Designing a minibinder against the sigma factor SigX

Let's begin with a phenylalanine. It sits on a helix of our target, the RNA polymerase sigma factor SigX from Eubacteriales, among leucines, lysines and an arginine, and a 64-residue minibinder is modelled against it. Every structure and every effect on binding here comes from computation, with nothing measured at the bench.

The target sequence is: MESAILVAKNATKEQQSRINIDASVFKEIYETYYQRVYNYISYRINNHHDTGDLVSQVFERVIQKYNTYDPKRSVFEAWLIGIARNAVNDYLRTKKNFNISLDYVIGLISGSNQPEEVIVINENNASLVKALAKLSEKERHVIALKFAAELKNTDIAEVMGISDSNVGVILFRSLKKLRKELEKEAQ

The starting binder is: SKAEYWKEREKRVLKQFDKESKEILKALKGYSPKLVERTKKELEEERNQLIEDFKLKRKPFEKN

Modelled complex:
Amino acid sequence: MESAILVAKNATKEQQSRINIDASVFKEIYETYYQRVYNYISYRINNHHDTGDLVSQVFERVIQKYNTYDPKRSVFEAWLIGIARNAVNDYLRTKKNFNISLDYVIGLISGSNQPEEVIVINENNASLVKALAKLSEKERHVIALKFAAELKNTDIAEVMGISDSNVGVILFRSLKKLRKELEKEAQ
Amino acid sequence: SKAEYWKEREKRVLKQFDKESKEILKALKGYSPKLVERTKKELEEERNQLIEDFKLKRKPFEKN
């Protein structure tokens, strides 16, 4: 409850002028959505050190922009993930000559621990990540929004600017493709 | 009748959808239990949407 107020007191003068949210509201948002934002960003970029920076950037933008959130225009989860999407897109735009989809997958497999131990211990996870890499960017993004960010299909539709029925169709087709790729990996 | 045509079509589509859904869930077995549970929920929601879509297809041929 007082955590956002304490953070504000310790912030720089510029940061203090940007705080536009009640401390208890921010604490609840952070506790509720931190893991979802982290997972969404980590699925989209291949650098776990930069993932932490981007997560902090997203929640700083929440502190700054919460008073502009309009529930008539979107549910909060869609608004929040929209901020995260924009932060990721800005990040990827500055990472020139970078194969985002391949490095994103490799980073998930090898970035946190010794690669051989991670691969052996998490063989099922490695196979899942490798299979996900075979999907198109749109299919992978919809899966990330659904399963990493945990959005409802109506909210995914809003974030991506497509219809609810398109979300469901894309998800079903993506899951069929994922099944086929998982069967190849299980050889 | 055309209403019977769409009802028959619905049965065949749902049977195939259920078959593919079982195969999807089988392939995901052994990964995260959360992934499996959320996938099952999504498949149920898509199934319900298919049923509603077929109701709309039949509606012009079902008079009051």

That phenylalanine is F172. The binder's first helix meets it with F17, E20 and I24, and its second helix with L43. Between the helices, a loop sets Y31 against the target's L128 and L182. Residues numbered above 100 always belong to the target, and the rest to the binder. We compare each design with the parent sequence, meaning the best one so far.

1. A27I is predicted to weaken binding. In the first helix, the alanine rests against the target's R179. Isoleucine keeps that contact and reaches L182, while the binder's E23 also comes against R179. The added contacts don't explain the loss, though a branched side chain may fit awkwardly where a methyl group sufficed.

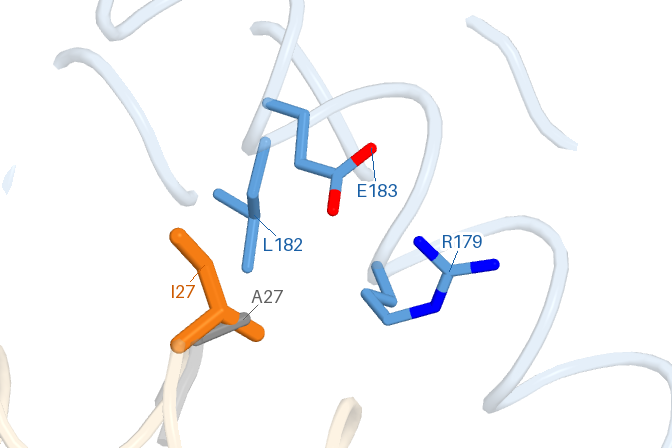
A27I near the target's R179, L182 and E183, with the old side chain in gray, the new one in orange and target residues in blue. Each close-up shows one of several predicted models, with close polar atoms joined by dashes; the description keeps to bonds found in a majority of the models.

2. F17Y/I24V/A27P scores far below the parent sequence, and the model cannot place the binder reliably. All three positions are in the first helix, where F17 meets F172, I24 spans F172, L175, K176 and R179, and A27 meets R179. Tyrosine adds a hydroxyl, valine shortens a central side chain and proline tends to disrupt helices, but we cannot separate their effects.

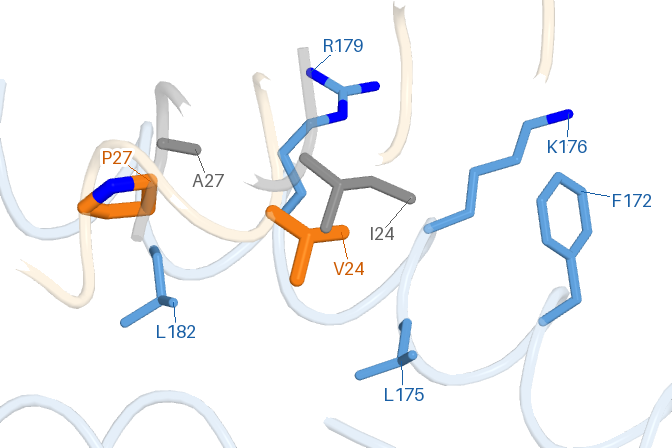
I24V and A27P with the target's F172, L175, K176, R179 and L182.

3. F17L, on its own, is predicted to diminish binding sharply. The parent's phenylalanine lies ring against ring with F172, whereas the leucine variant has no dependable binding geometry. Leucine is hydrophobic too, so the inference is that the size or flat shape of the ring matters.

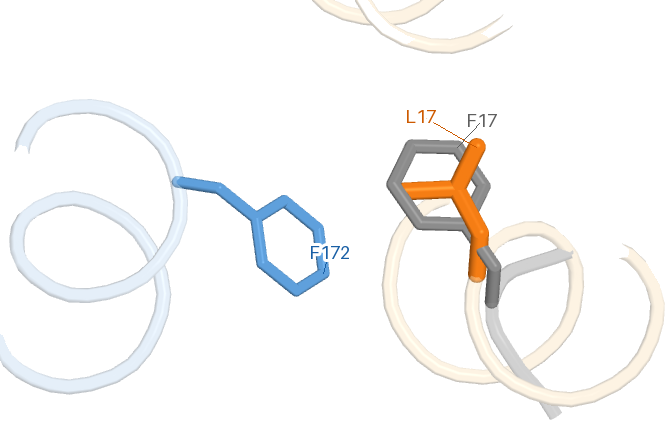
F17L beside the target's F172.

4. Moving to the second helix, T39N is predicted to destabilize the complex severely. Threonine sits against the target's L175, and with asparagine the placement of the binder becomes uncertain. A polar amide probably suits this greasy spot poorly, since a leucine side chain offers it no hydrogen bonds.

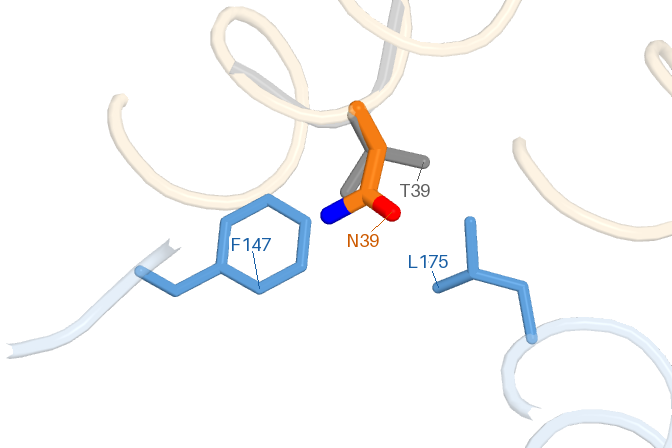
T39N overlaid on the earlier design's pose, near the target's F147 and L175.

5. A27E/L28I/R38E is predicted to bind much worse. In the parent, A27 meets R179, L28 grazes L178 and L182, and R38 lies against F147 and E150, close to the positive K146. Glutamates might seem to complement R179 and K146, yet no credible complex emerges. Repulsion between E38 and E150 is one possible cause among the three changes.

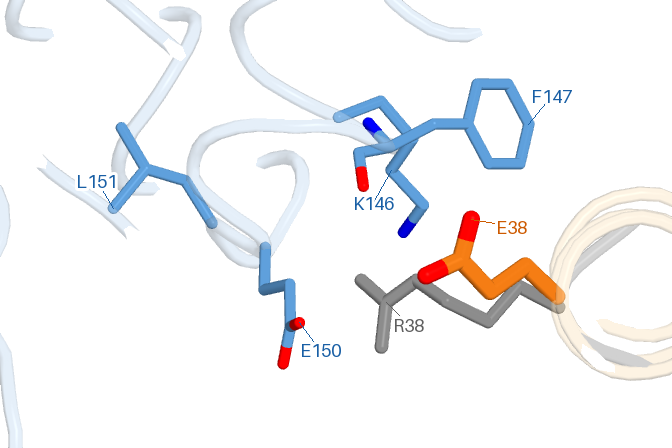
R38E overlaid on the earlier design's pose, with the target's K146, F147, E150 and L151.

6. K34I is predicted to strengthen binding. The lysine, in the second helix, forms a salt bridge with E150, while the isoleucine makes no lasting contact with the target, so this position's contacts don't explain the gain. In the resulting model the binder's R38 pairs with E150, which may make the lysine dispensable. K34I goes into the parent sequence.

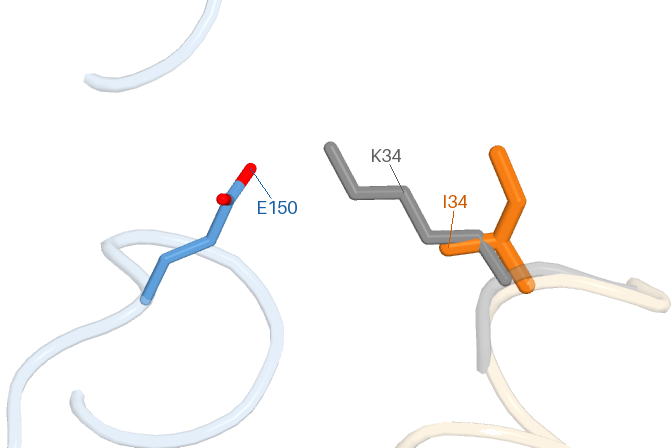
K34I and the target's E150.

7. A27Q scores far below this new parent. Glutamine retains alanine's contact with R179 and extends to L182 and E183. As with isoleucine, touching more of the target brings no benefit, which suggests that a small side chain lets this end of the helix seat properly.

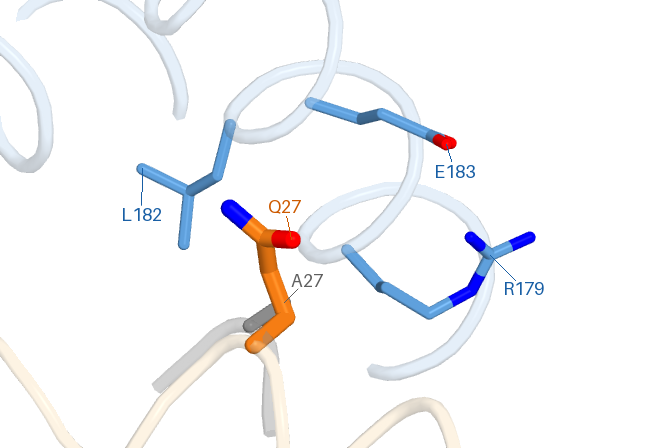
A27Q with the target's R179, L182 and E183.

8. F17L/E20Q/E46H is predicted to weaken binding greatly, and its position on the target is unresolved. The mutations remove the ring facing F172, neutralize the glutamate paired with K176, and replace the glutamate resting on G168. F17L was already very costly alone, so we learn little about the other two.

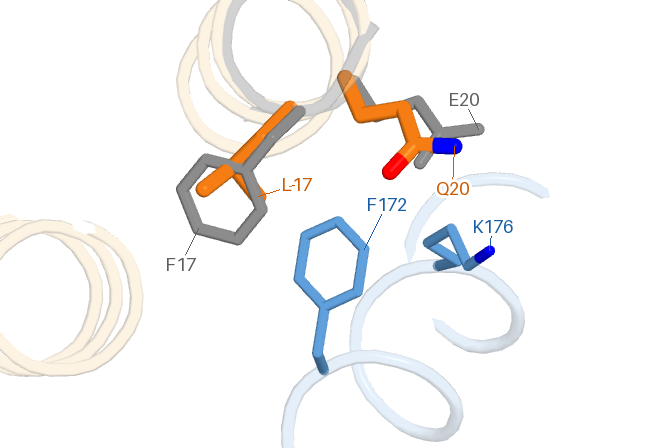
E20Q and F17L overlaid on the earlier design's pose, beside the target's F172 and K176.

9. With E42R, the complex is predicted to be strongly destabilized. From the second helix, E42 lies against K146 and L171, forming a salt bridge with K146 and a hydrogen bond with N153. The arginine variant finds no convincing fit, plausibly because it brings a long, positive side chain up to a lysine.

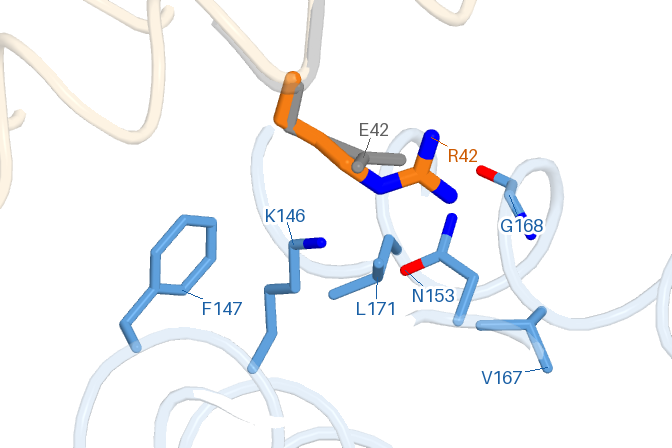
E42R overlaid on the earlier design's pose, among the target's K146, F147, N153, G168 and L171.

10. E23V/A27N/L28I also falls far below the parent's score, with no trustworthy complex to inspect. Beforehand, E23 only brushes R179, A27 rests on it, and L28 skims L178 and L182. Enlarging position 27 could again be the trouble, although two new beta-branched residues might also strain the first helix.

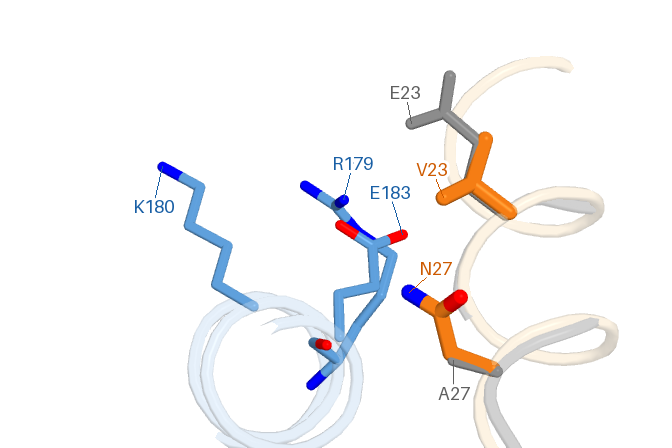
A27N and E23V overlaid on the earlier design's pose, near the target's R179, K180 and E183.

11. K19E/L35I/R38Q is predicted to bind far worse, and the model leaves its docking in doubt. K19 has no regular partner on the target, but L35 nestles against L128 and F147. R38 lies along F147, hydrogen bonds to its backbone and forms the salt bridge with E150. Glutamine cannot supply that charge and isoleucine reshapes a hydrophobic contact, so either could contribute.

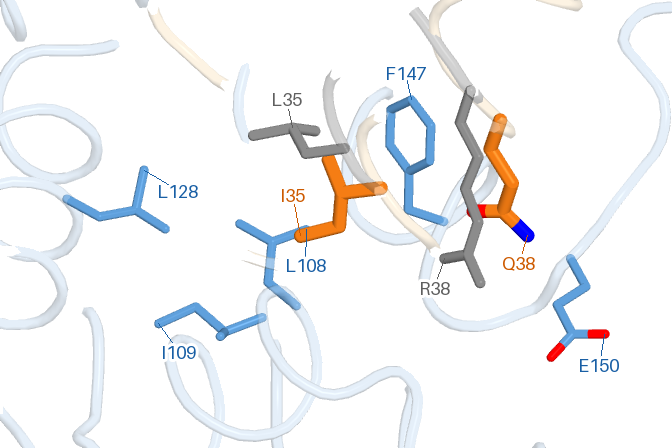
R38Q and L35I with the target's L128, F147 and E150.

12. E46Y is predicted to boost binding. Glutamate at this second-helix position touches only G168, while tyrosine covers G168, V169 and F172. Glycine has no side chain, so it presumably leaves room for a ring to lie flat and reach the neighbouring phenylalanine. The binder's E20 loses some packing against K176, but the design comes out ahead, and E46Y joins K34I in the parent sequence.

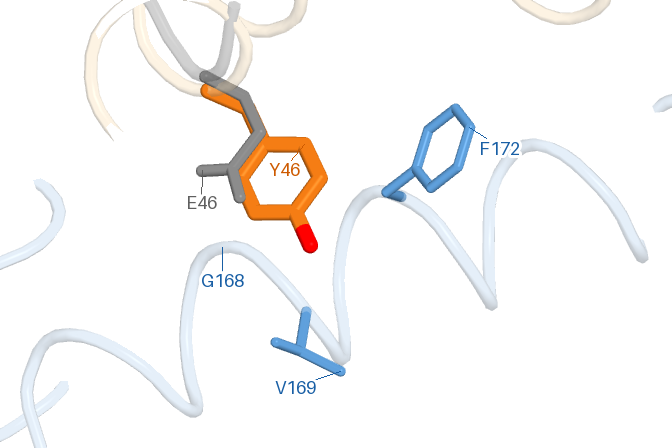
E46Y with the target's G168, V169 and F172.

13. T39A/E42F/N48K scores above that parent. Position 42 gives up its salt bridge to K146 and its hydrogen bond to N153, and the new ring settles among K146, F147, G168, L171, F172 and L175. Alanine at 39 only grazes F147 and L175, perhaps making room, and position 48 stays clear of the target. Elsewhere, the binder's L35 picks up L128 and Y46 lets go of V169. Filling a hydrophobic hollow is an appealing explanation, but this design alone cannot assign credit. All three mutations are carried forward.

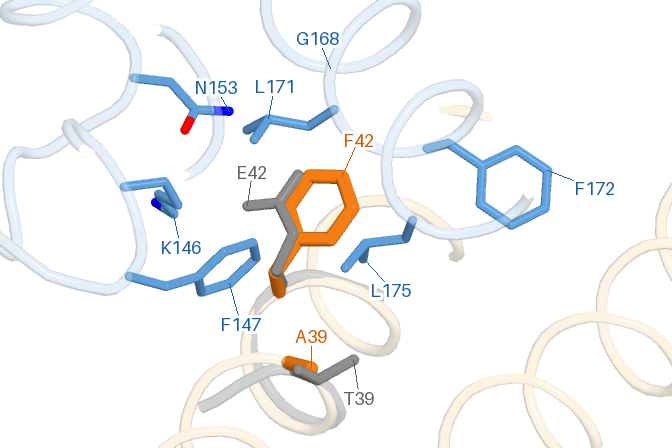
E42F and T39A with the target's K146, F147, G168, L171, F172 and L175.

14. F42L is predicted to diminish binding. Leucine holds on to F147, L171 and L175 but loses K146, G168 and F172. Other contacts shift, with the binder's G30 gaining a backbone hydrogen bond to N124, S32 reaching I109, L43 reaching L175 and Y31 leaving S127. Since only position 42 is mutated, we now have evidence that the phenylalanine itself contributes, probably by filling the hollow more completely.

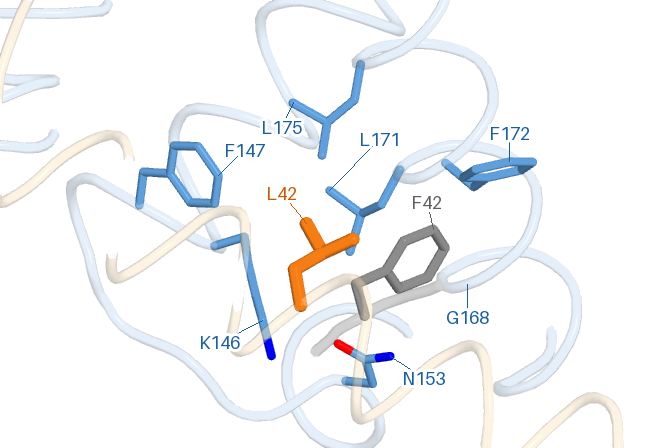
F42L among the target's K146, F147, G168, L171, F172 and L175.

15. Back in the first helix, E20K is predicted to destabilize the complex drastically. Glutamate leans on F172 and K176 and forms a salt bridge with the latter, whereas the lysine variant cannot be positioned with any certainty. The likely reason is that attraction turns into repulsion, on a stretch of target that also carries R179.

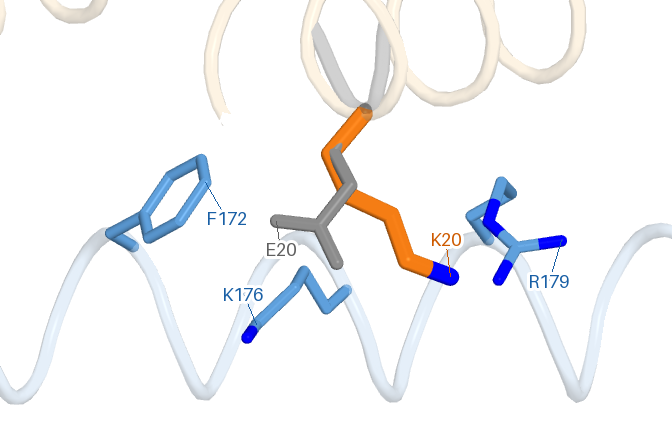
E20K overlaid on the earlier design's pose, facing the target's F172, K176 and R179.

16. F42V scores below the parent sequence. Valine touches K146, F147, L171 and L175 but falls short of G168 and F172. The binder gains contacts from G30 to N124, I34 to G111 and A39 to L175, while losing the E20 salt bridge and Y31's contact with S127. Both smaller hydrophobic residues thus miss G168 and F172, which supports a need for the ring's reach.

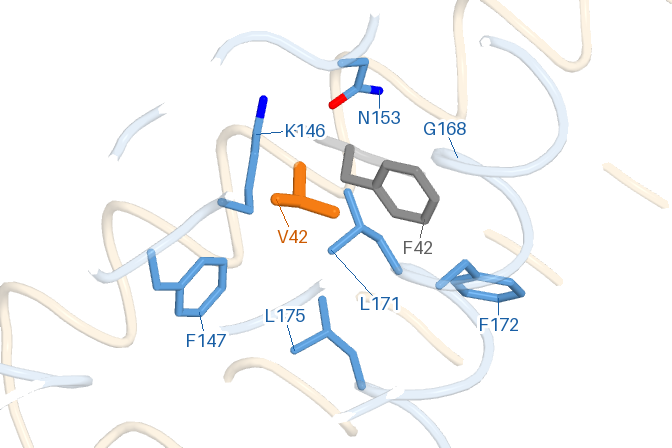
F42V among the target's K146, F147, G168, L171, F172 and L175.

17. S21I leaves predicted binding essentially unchanged. Serine in the first helix just skims F172, and isoleucine makes no persistent contact. The binder's L43 gains L175, while E20 loses its salt bridge and L35 slips off L128. The extra hydrophobic bulk apparently finds nothing to cover, and the parent keeps its serine.

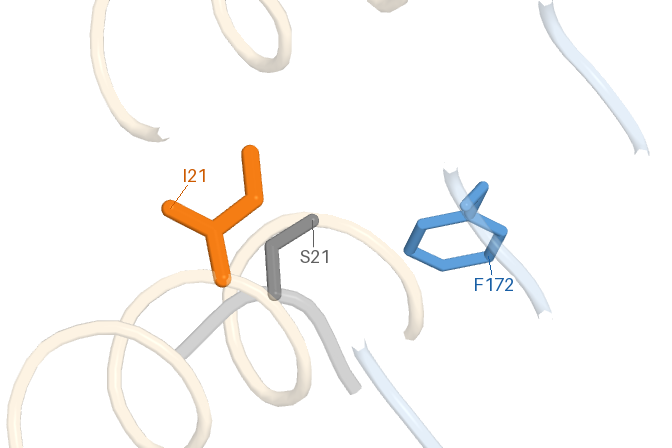
S21I near the target's F172.

The best sequence is therefore design 13, which carries K34I/T39A/E42F/E46Y/N48K. It scores far above the starting binder, and its interface is modelled with confidence.

The final sequence is: SKAEYWKEREKRVLKQFDKESKEILKALKGYSPILVERAKKFLEEYRKQLIEDFKLKRKPFEKN

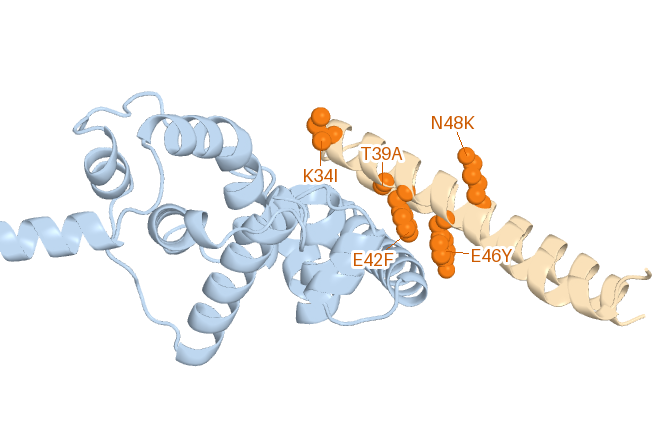
The final complex, with the target in pale blue, the binder in pale orange and the side chains that differ from the start as orange spheres.

So what does SigX want from a binder? The predictions favor surrounding F172 with hydrophobic side chains, especially rings: phenylalanine at 17, phenylalanine at 42 in the hollow between F147 and F172, and tyrosine at 46 over G168. I24 and L43 complete that cluster, and Y31 and L35 cover the patch around L128, though none of these four is tested alone.

At the edges, the predictions favor a negative residue at 20, facing K176. They are also consistent with keeping R38 opposite E150, although it is only ever changed alongside other residues. Position 34 does better with isoleucine than with its salt-bridging lysine. Small side chains suit the remaining spots, with alanine preferred at 27 and accommodated at 39.

The changes to avoid, by these predictions, are extra bulk at 27, asparagine at 39, a positive charge at 20 or 42, and a smaller aliphatic side chain in place of the ring at 17 or 42.